Sequence changes in a nanobody modelled against a Dabb family protein

The target is a Dabb family protein from Cylindrospermum sp. FACHB-282.

Target sequence: MPQVQHVVLLSFKEEVTTEQITYLFGLLAELQQLIPGITHFSGGPNSSPEGLNQGYTHGFLMTFVSVEARDVYLPHPEHERVKAELNPCIEAVLVFDFDFKS

Starting nanobody, numbered sequentially along the chain: QVQLQESGGGLVQAGGSLRLSCAASGRIPIIAFMGWYRQAPGKERELVATIGLFGKTYYADSVRGRFTIARDNAKNTVYLQMNSLNPEDTAVYYCNARGIDERYFDLEHYWGQGTQVTVSS

All structures, and the effects of all mutations, are inferred from computational predictions rather than measured.

Round 1 introduces F105P into CDR3 of the starting nanobody, which serves as the first template. F105 lies against target T22 and F25 on a helix and G43, G44, P45 and H58 in the neighbouring strands. Predicted affinity decreases sharply, and the variant cannot be placed reliably on the target. Proline probably cannot fill the space between helix and strands as the aromatic ring does, and it also constrains the loop backbone.

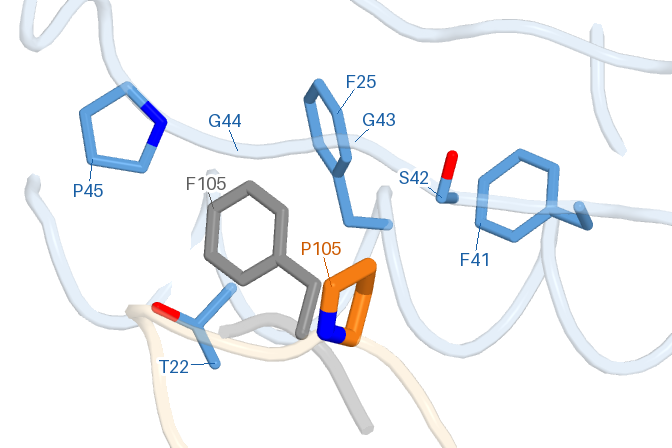
F105P near target T22, F25 and G43 to P45, with the old side chain in gray, the new one in orange and target residues in blue. The close-ups each come from a single predicted structure, whose polar contacts are dashed; some don't hold up in repeat predictions, and the text doesn't count them.

Round 2 tests G52L in CDR2, where the glycine only grazes target Y23. The modelled interface improves, and this variant becomes the template. L52 packs against target Y23 and L27, suggesting that leucine has the reach and shape to cover a hydrophobic patch of the helix that glycine leaves open.

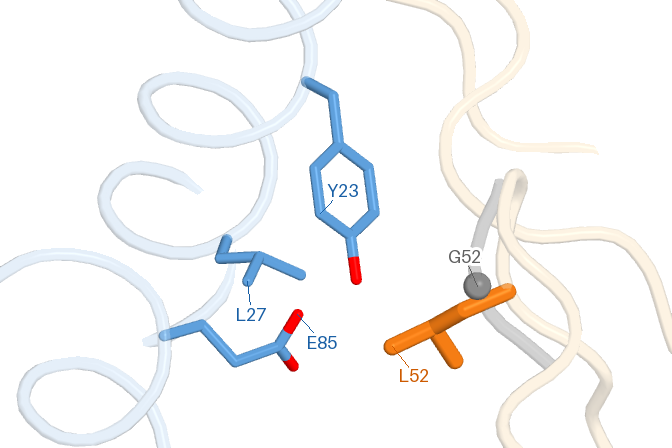
G52L with target Y23, L27 and E85.

In round 3, E102P replaces a CDR3 glutamate that rests on target T22. The variant ranks lower and is set aside. P102 still touches T22, but binder F54 loses its contact with target Q20, and binder R98 no longer packs against target E30. These distant losses suggest that proline reshapes the loop and shifts how the nanobody sits.

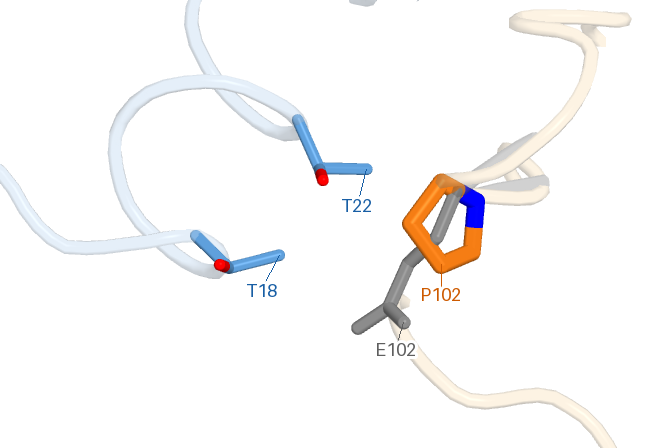
E102P with target T18 and T22.

Round 4 makes F54Y, adding a hydroxyl to a CDR2 ring that contacts target Q20 and Y23. On this template, predicted affinity decreases steeply, so F54 stays. No dependable binding pose emerges, and the contacts do not explain so large a response to so small a change.

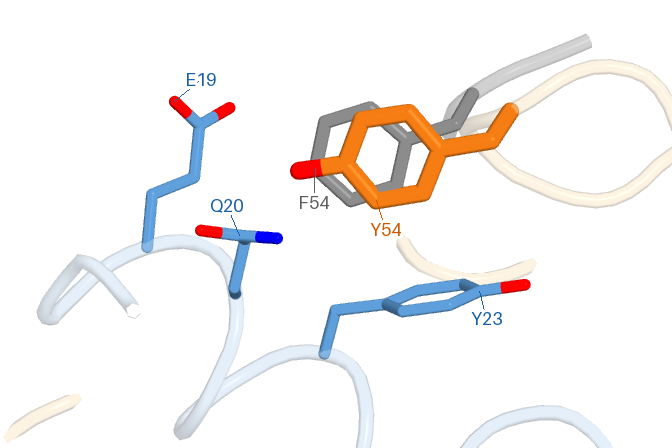
F54Y with target E19, Q20 and Y23.

The mutation in round 5 is A32F, at a CDR1 alanine in marginal contact with target Y23. The modelled interface deteriorates severely, leaving no trustworthy pose, and the template is unchanged. The alanine lies close to the target helix, where there may be too little room for a phenyl ring.

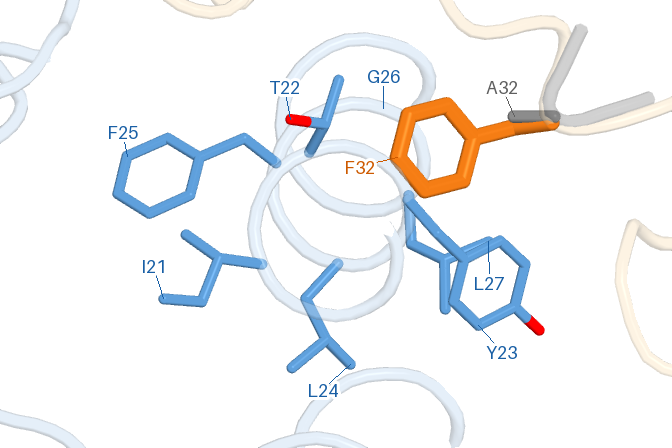
A32F superimposed on the template's pose, with target residues I21 to L27.

Round 6 examines K56L in CDR2, where the lysine makes only light contact with target E85. The variant ranks far lower and is not kept. Its placement on the target is uncertain, but a plausible reason is that leucine removes a positive charge near a glutamate and puts a nonpolar group in polar surroundings.

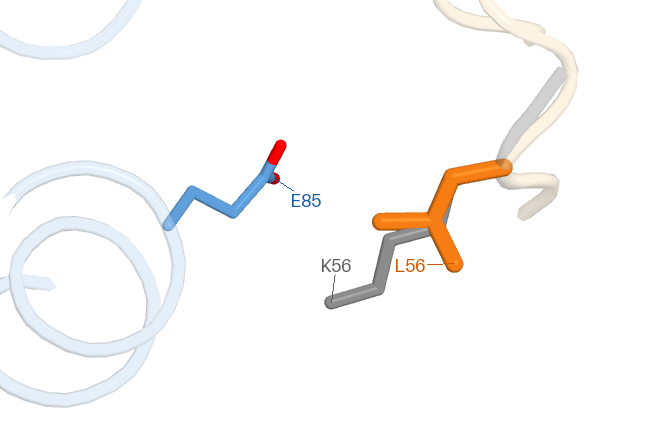
K56L superimposed on the template's pose, with target E85.

Round 7 exchanges the leucine that contacts target Y23 and L27 for its isomer, L52I. A large decrease in predicted affinity follows, with no well-defined pose, and L52 is retained. Isoleucine is similarly hydrophobic but branches next to the backbone, so the fit here seems to depend on shape as well as nonpolar character.

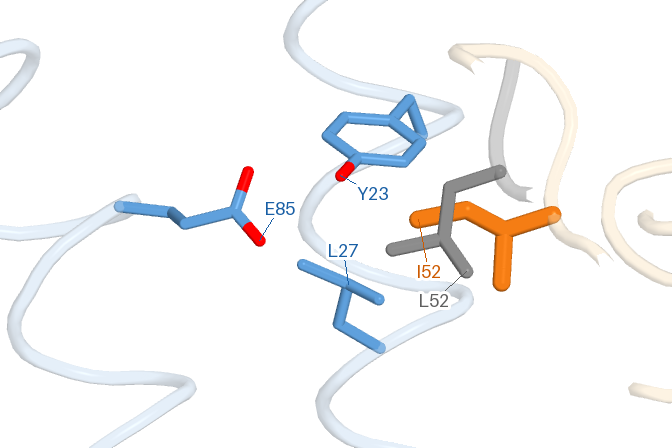
L52I with target Y23, L27 and E85.

In round 8, F105S puts a small polar residue in place of the ring lying between target T22 and F25 and the strand residues G43 to P45 and H58. The design ranks much lower, cannot be positioned with confidence and is dropped. Serine and proline both remove the ring, which points to lost aromatic packing as their shared problem.

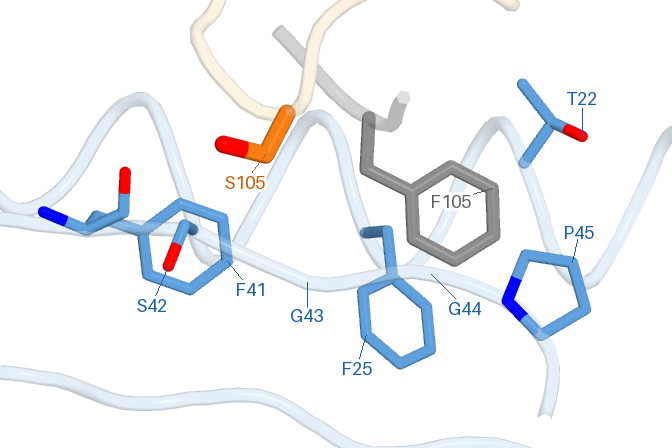
F105S superimposed on the template's pose, with target T22, F25 and F41 to P45.

Round 9 introduces F33S in CDR1. In the current template, this phenylalanine lies against target L27 and E30. The modelled interface deteriorates markedly and no reliable complex is obtained, so F33 remains. Serine is probably too short to cover this part of the helix, and the ring may also support the neighbouring binder loops.

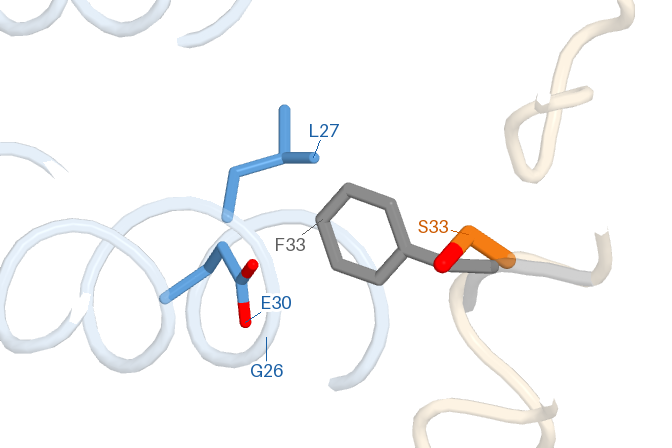
F33S superimposed on the template's pose, with target G26, L27 and E30.

Round 10 tests L107F, enlarging a CDR3 side chain that contacts target A29 and E30. Predicted affinity decreases greatly, and the template keeps its leucine. With no convincing pose to inspect, one can only infer that a broad, rigid ring fits this stretch of helix less well than a smaller aliphatic group.

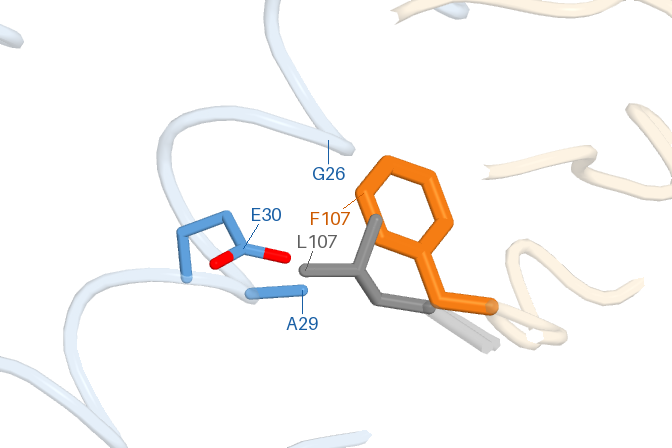
L107F with target G26, A29 and E30.

Round 11 makes R98G in CDR3, where the arginine packs against target E30 and forms a salt bridge with it. The variant ranks higher and becomes the template, now carrying G52L and R98G. G98 has no persistent contact with the target, but binder H109 now hydrogen bonds to E30 and binder F105 gains a contact with target I21, while binder F33 loses its contact with target L27. Removing the long side chain may let CDR3 settle differently, with histidine taking over as the partner of E30. Exposed salt bridges often contribute little, because both charges must shed water to form them.

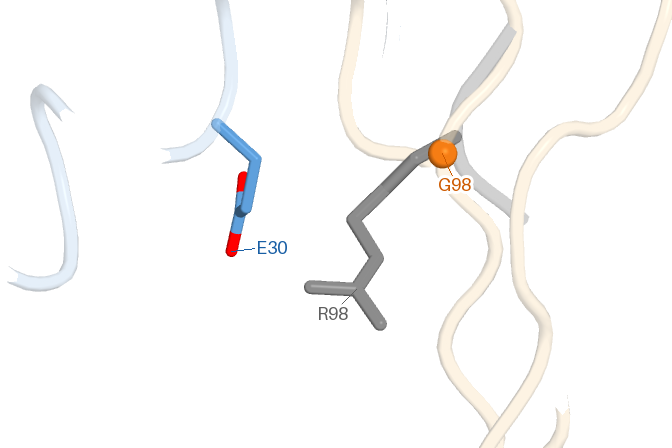
R98G with target E30.

In round 12, Y58T shortens a CDR2 residue that lies against target R81. Predicted affinity is essentially unchanged, and the template keeps Y58. T58 makes no consistent contact with the target, which suggests that the packing against R81 contributes little.

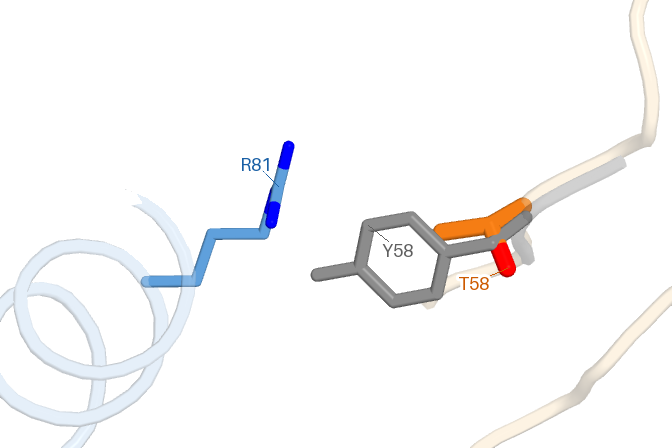
Y58T with target R81.

Round 13 introduces L53K at a CDR2 leucine that contacts target E19 and Y23. The design ranks far below the template, has no credible pose and is discarded. Although lysine could in principle pair with E19, the result suggests that nonpolar packing against Y23 matters more, and that a charge is costly to bury here.

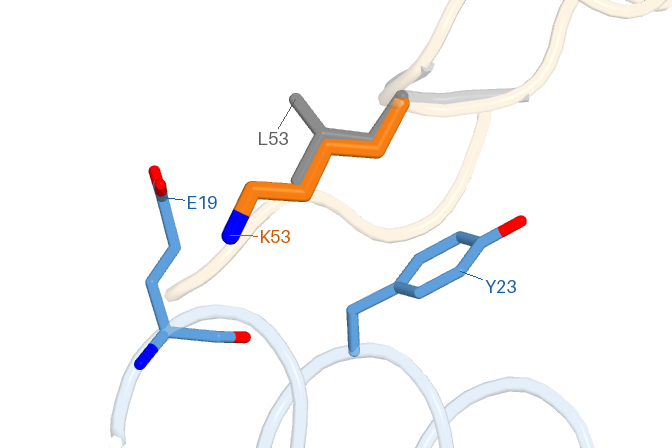
L53K superimposed on the template's pose, with target E19 and Y23.

Round 14 reverses a charge in CDR3 with R103E, at an arginine that only brushes target P45. The modelled interface deteriorates badly and the pose becomes uncertain, so R103 stays. That faint contact does not account for the result. One possibility is that another negative charge, next to binder D101 and E102, disturbs the loop that presents F105.

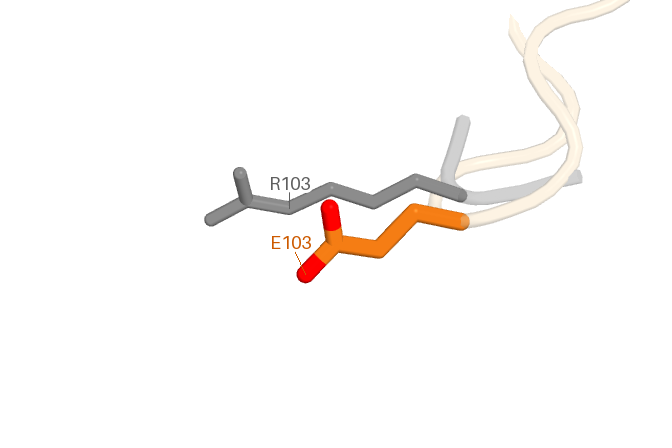
Close-up of R103E, with no target residue near enough to be drawn.

Round 15 applies F54Y to the current template, in which the phenylalanine still contacts target Q20 and Y23. Predicted affinity increases, and the mutation is carried forward. Y54 keeps both contacts and adds a hydrogen bond to target E19, while binder H109 gains packing against target E30. The new hydrogen bond is a likely source of the gain. This template differs from that of round 4 only by R98G, so the adjusted interface may be what lets the hydroxyl find a partner, although the reversal could also reflect uncertainty in the predictions.

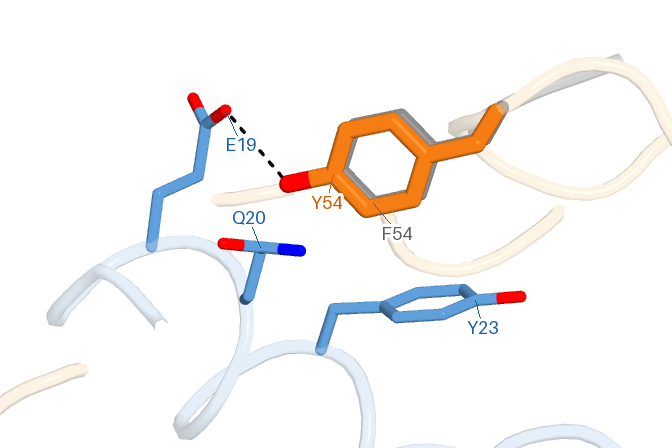
F54Y with target E19, Q20 and Y23.

Round 16 tests A32F on the updated template, where the alanine lightly touches target Y23 and G26. The variant ranks far lower, yields no dependable pose and is not adopted. The same outcome on two templates supports the inference that a large side chain crowds the helix at this position.

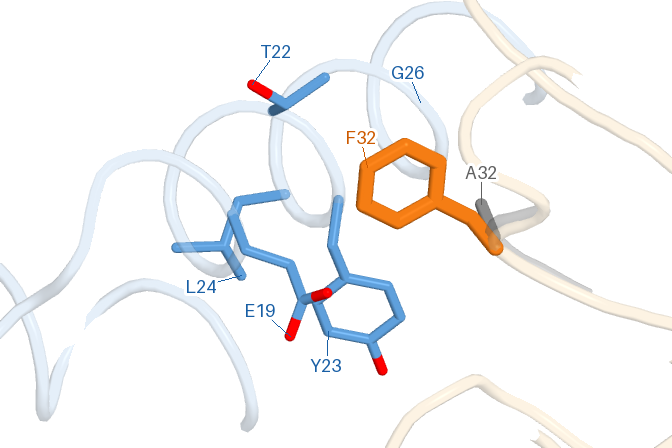
A32F superimposed on the template's pose, with target E19, T22, Y23, L24 and G26.

The best design overall is that of round 15, which combines G52L, F54Y and R98G. It ranks far higher than the starting nanobody, and its interface is predicted with confidence.

Final nanobody sequence: QVQLQESGGGLVQAGGSLRLSCAASGRIPIIAFMGWYRQAPGKERELVATILLYGKTYYADSVRGRFTIARDNAKNTVYLQMNSLNPEDTAVYYCNAGGIDERYFDLEHYWGQGTQVTVSS

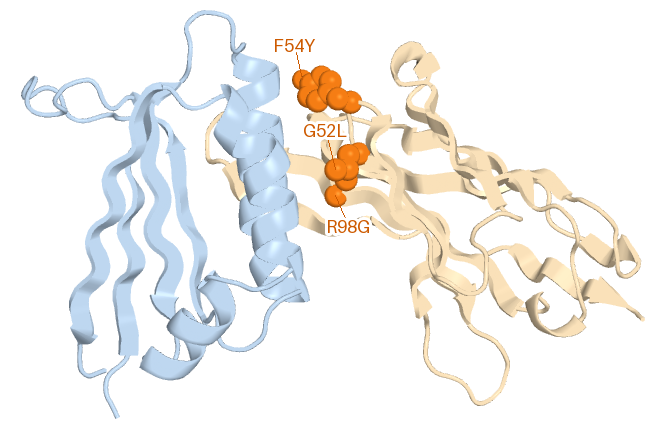
The whole final complex, with the target in pale blue, the binder in pale orange and side chains that differ from the start as orange spheres.

The predictions favor a binder that covers the target's helical face from E19 to Q33 and reaches onto the adjacent strands. In CDR3, they favor a large aromatic side chain at position 105, lying between target I21, T22 and F25 and the strand residues G43 to P45 and H58. In CDR2, they favor leucines at 52 and 53 around target Y23, with L52 extending to L27. Tyrosine at 54 adds a hydrogen bond to target E19, but is preferred only with glycine at 98. Near target E30, the preferred arrangement is binder F33 and L107 for packing and H109 for hydrogen bonding, without the arginine salt bridge from position 98. Binder I30 and I100 also pack around target T22, although neither is varied here.

The predictions disfavor proline or serine at binder position 105, serine at 33, phenylalanine at 32 or 107, isoleucine at 52, lysine at 53 and, less strongly, proline at 102. They also favor keeping binder K56 and R103 despite their sparse contacts, whereas position 58 accepts either tyrosine or threonine. Overall, the modelled target rewards closely fitted nonpolar side chains along its helix, with hydrogen bonds to the glutamates toward either end.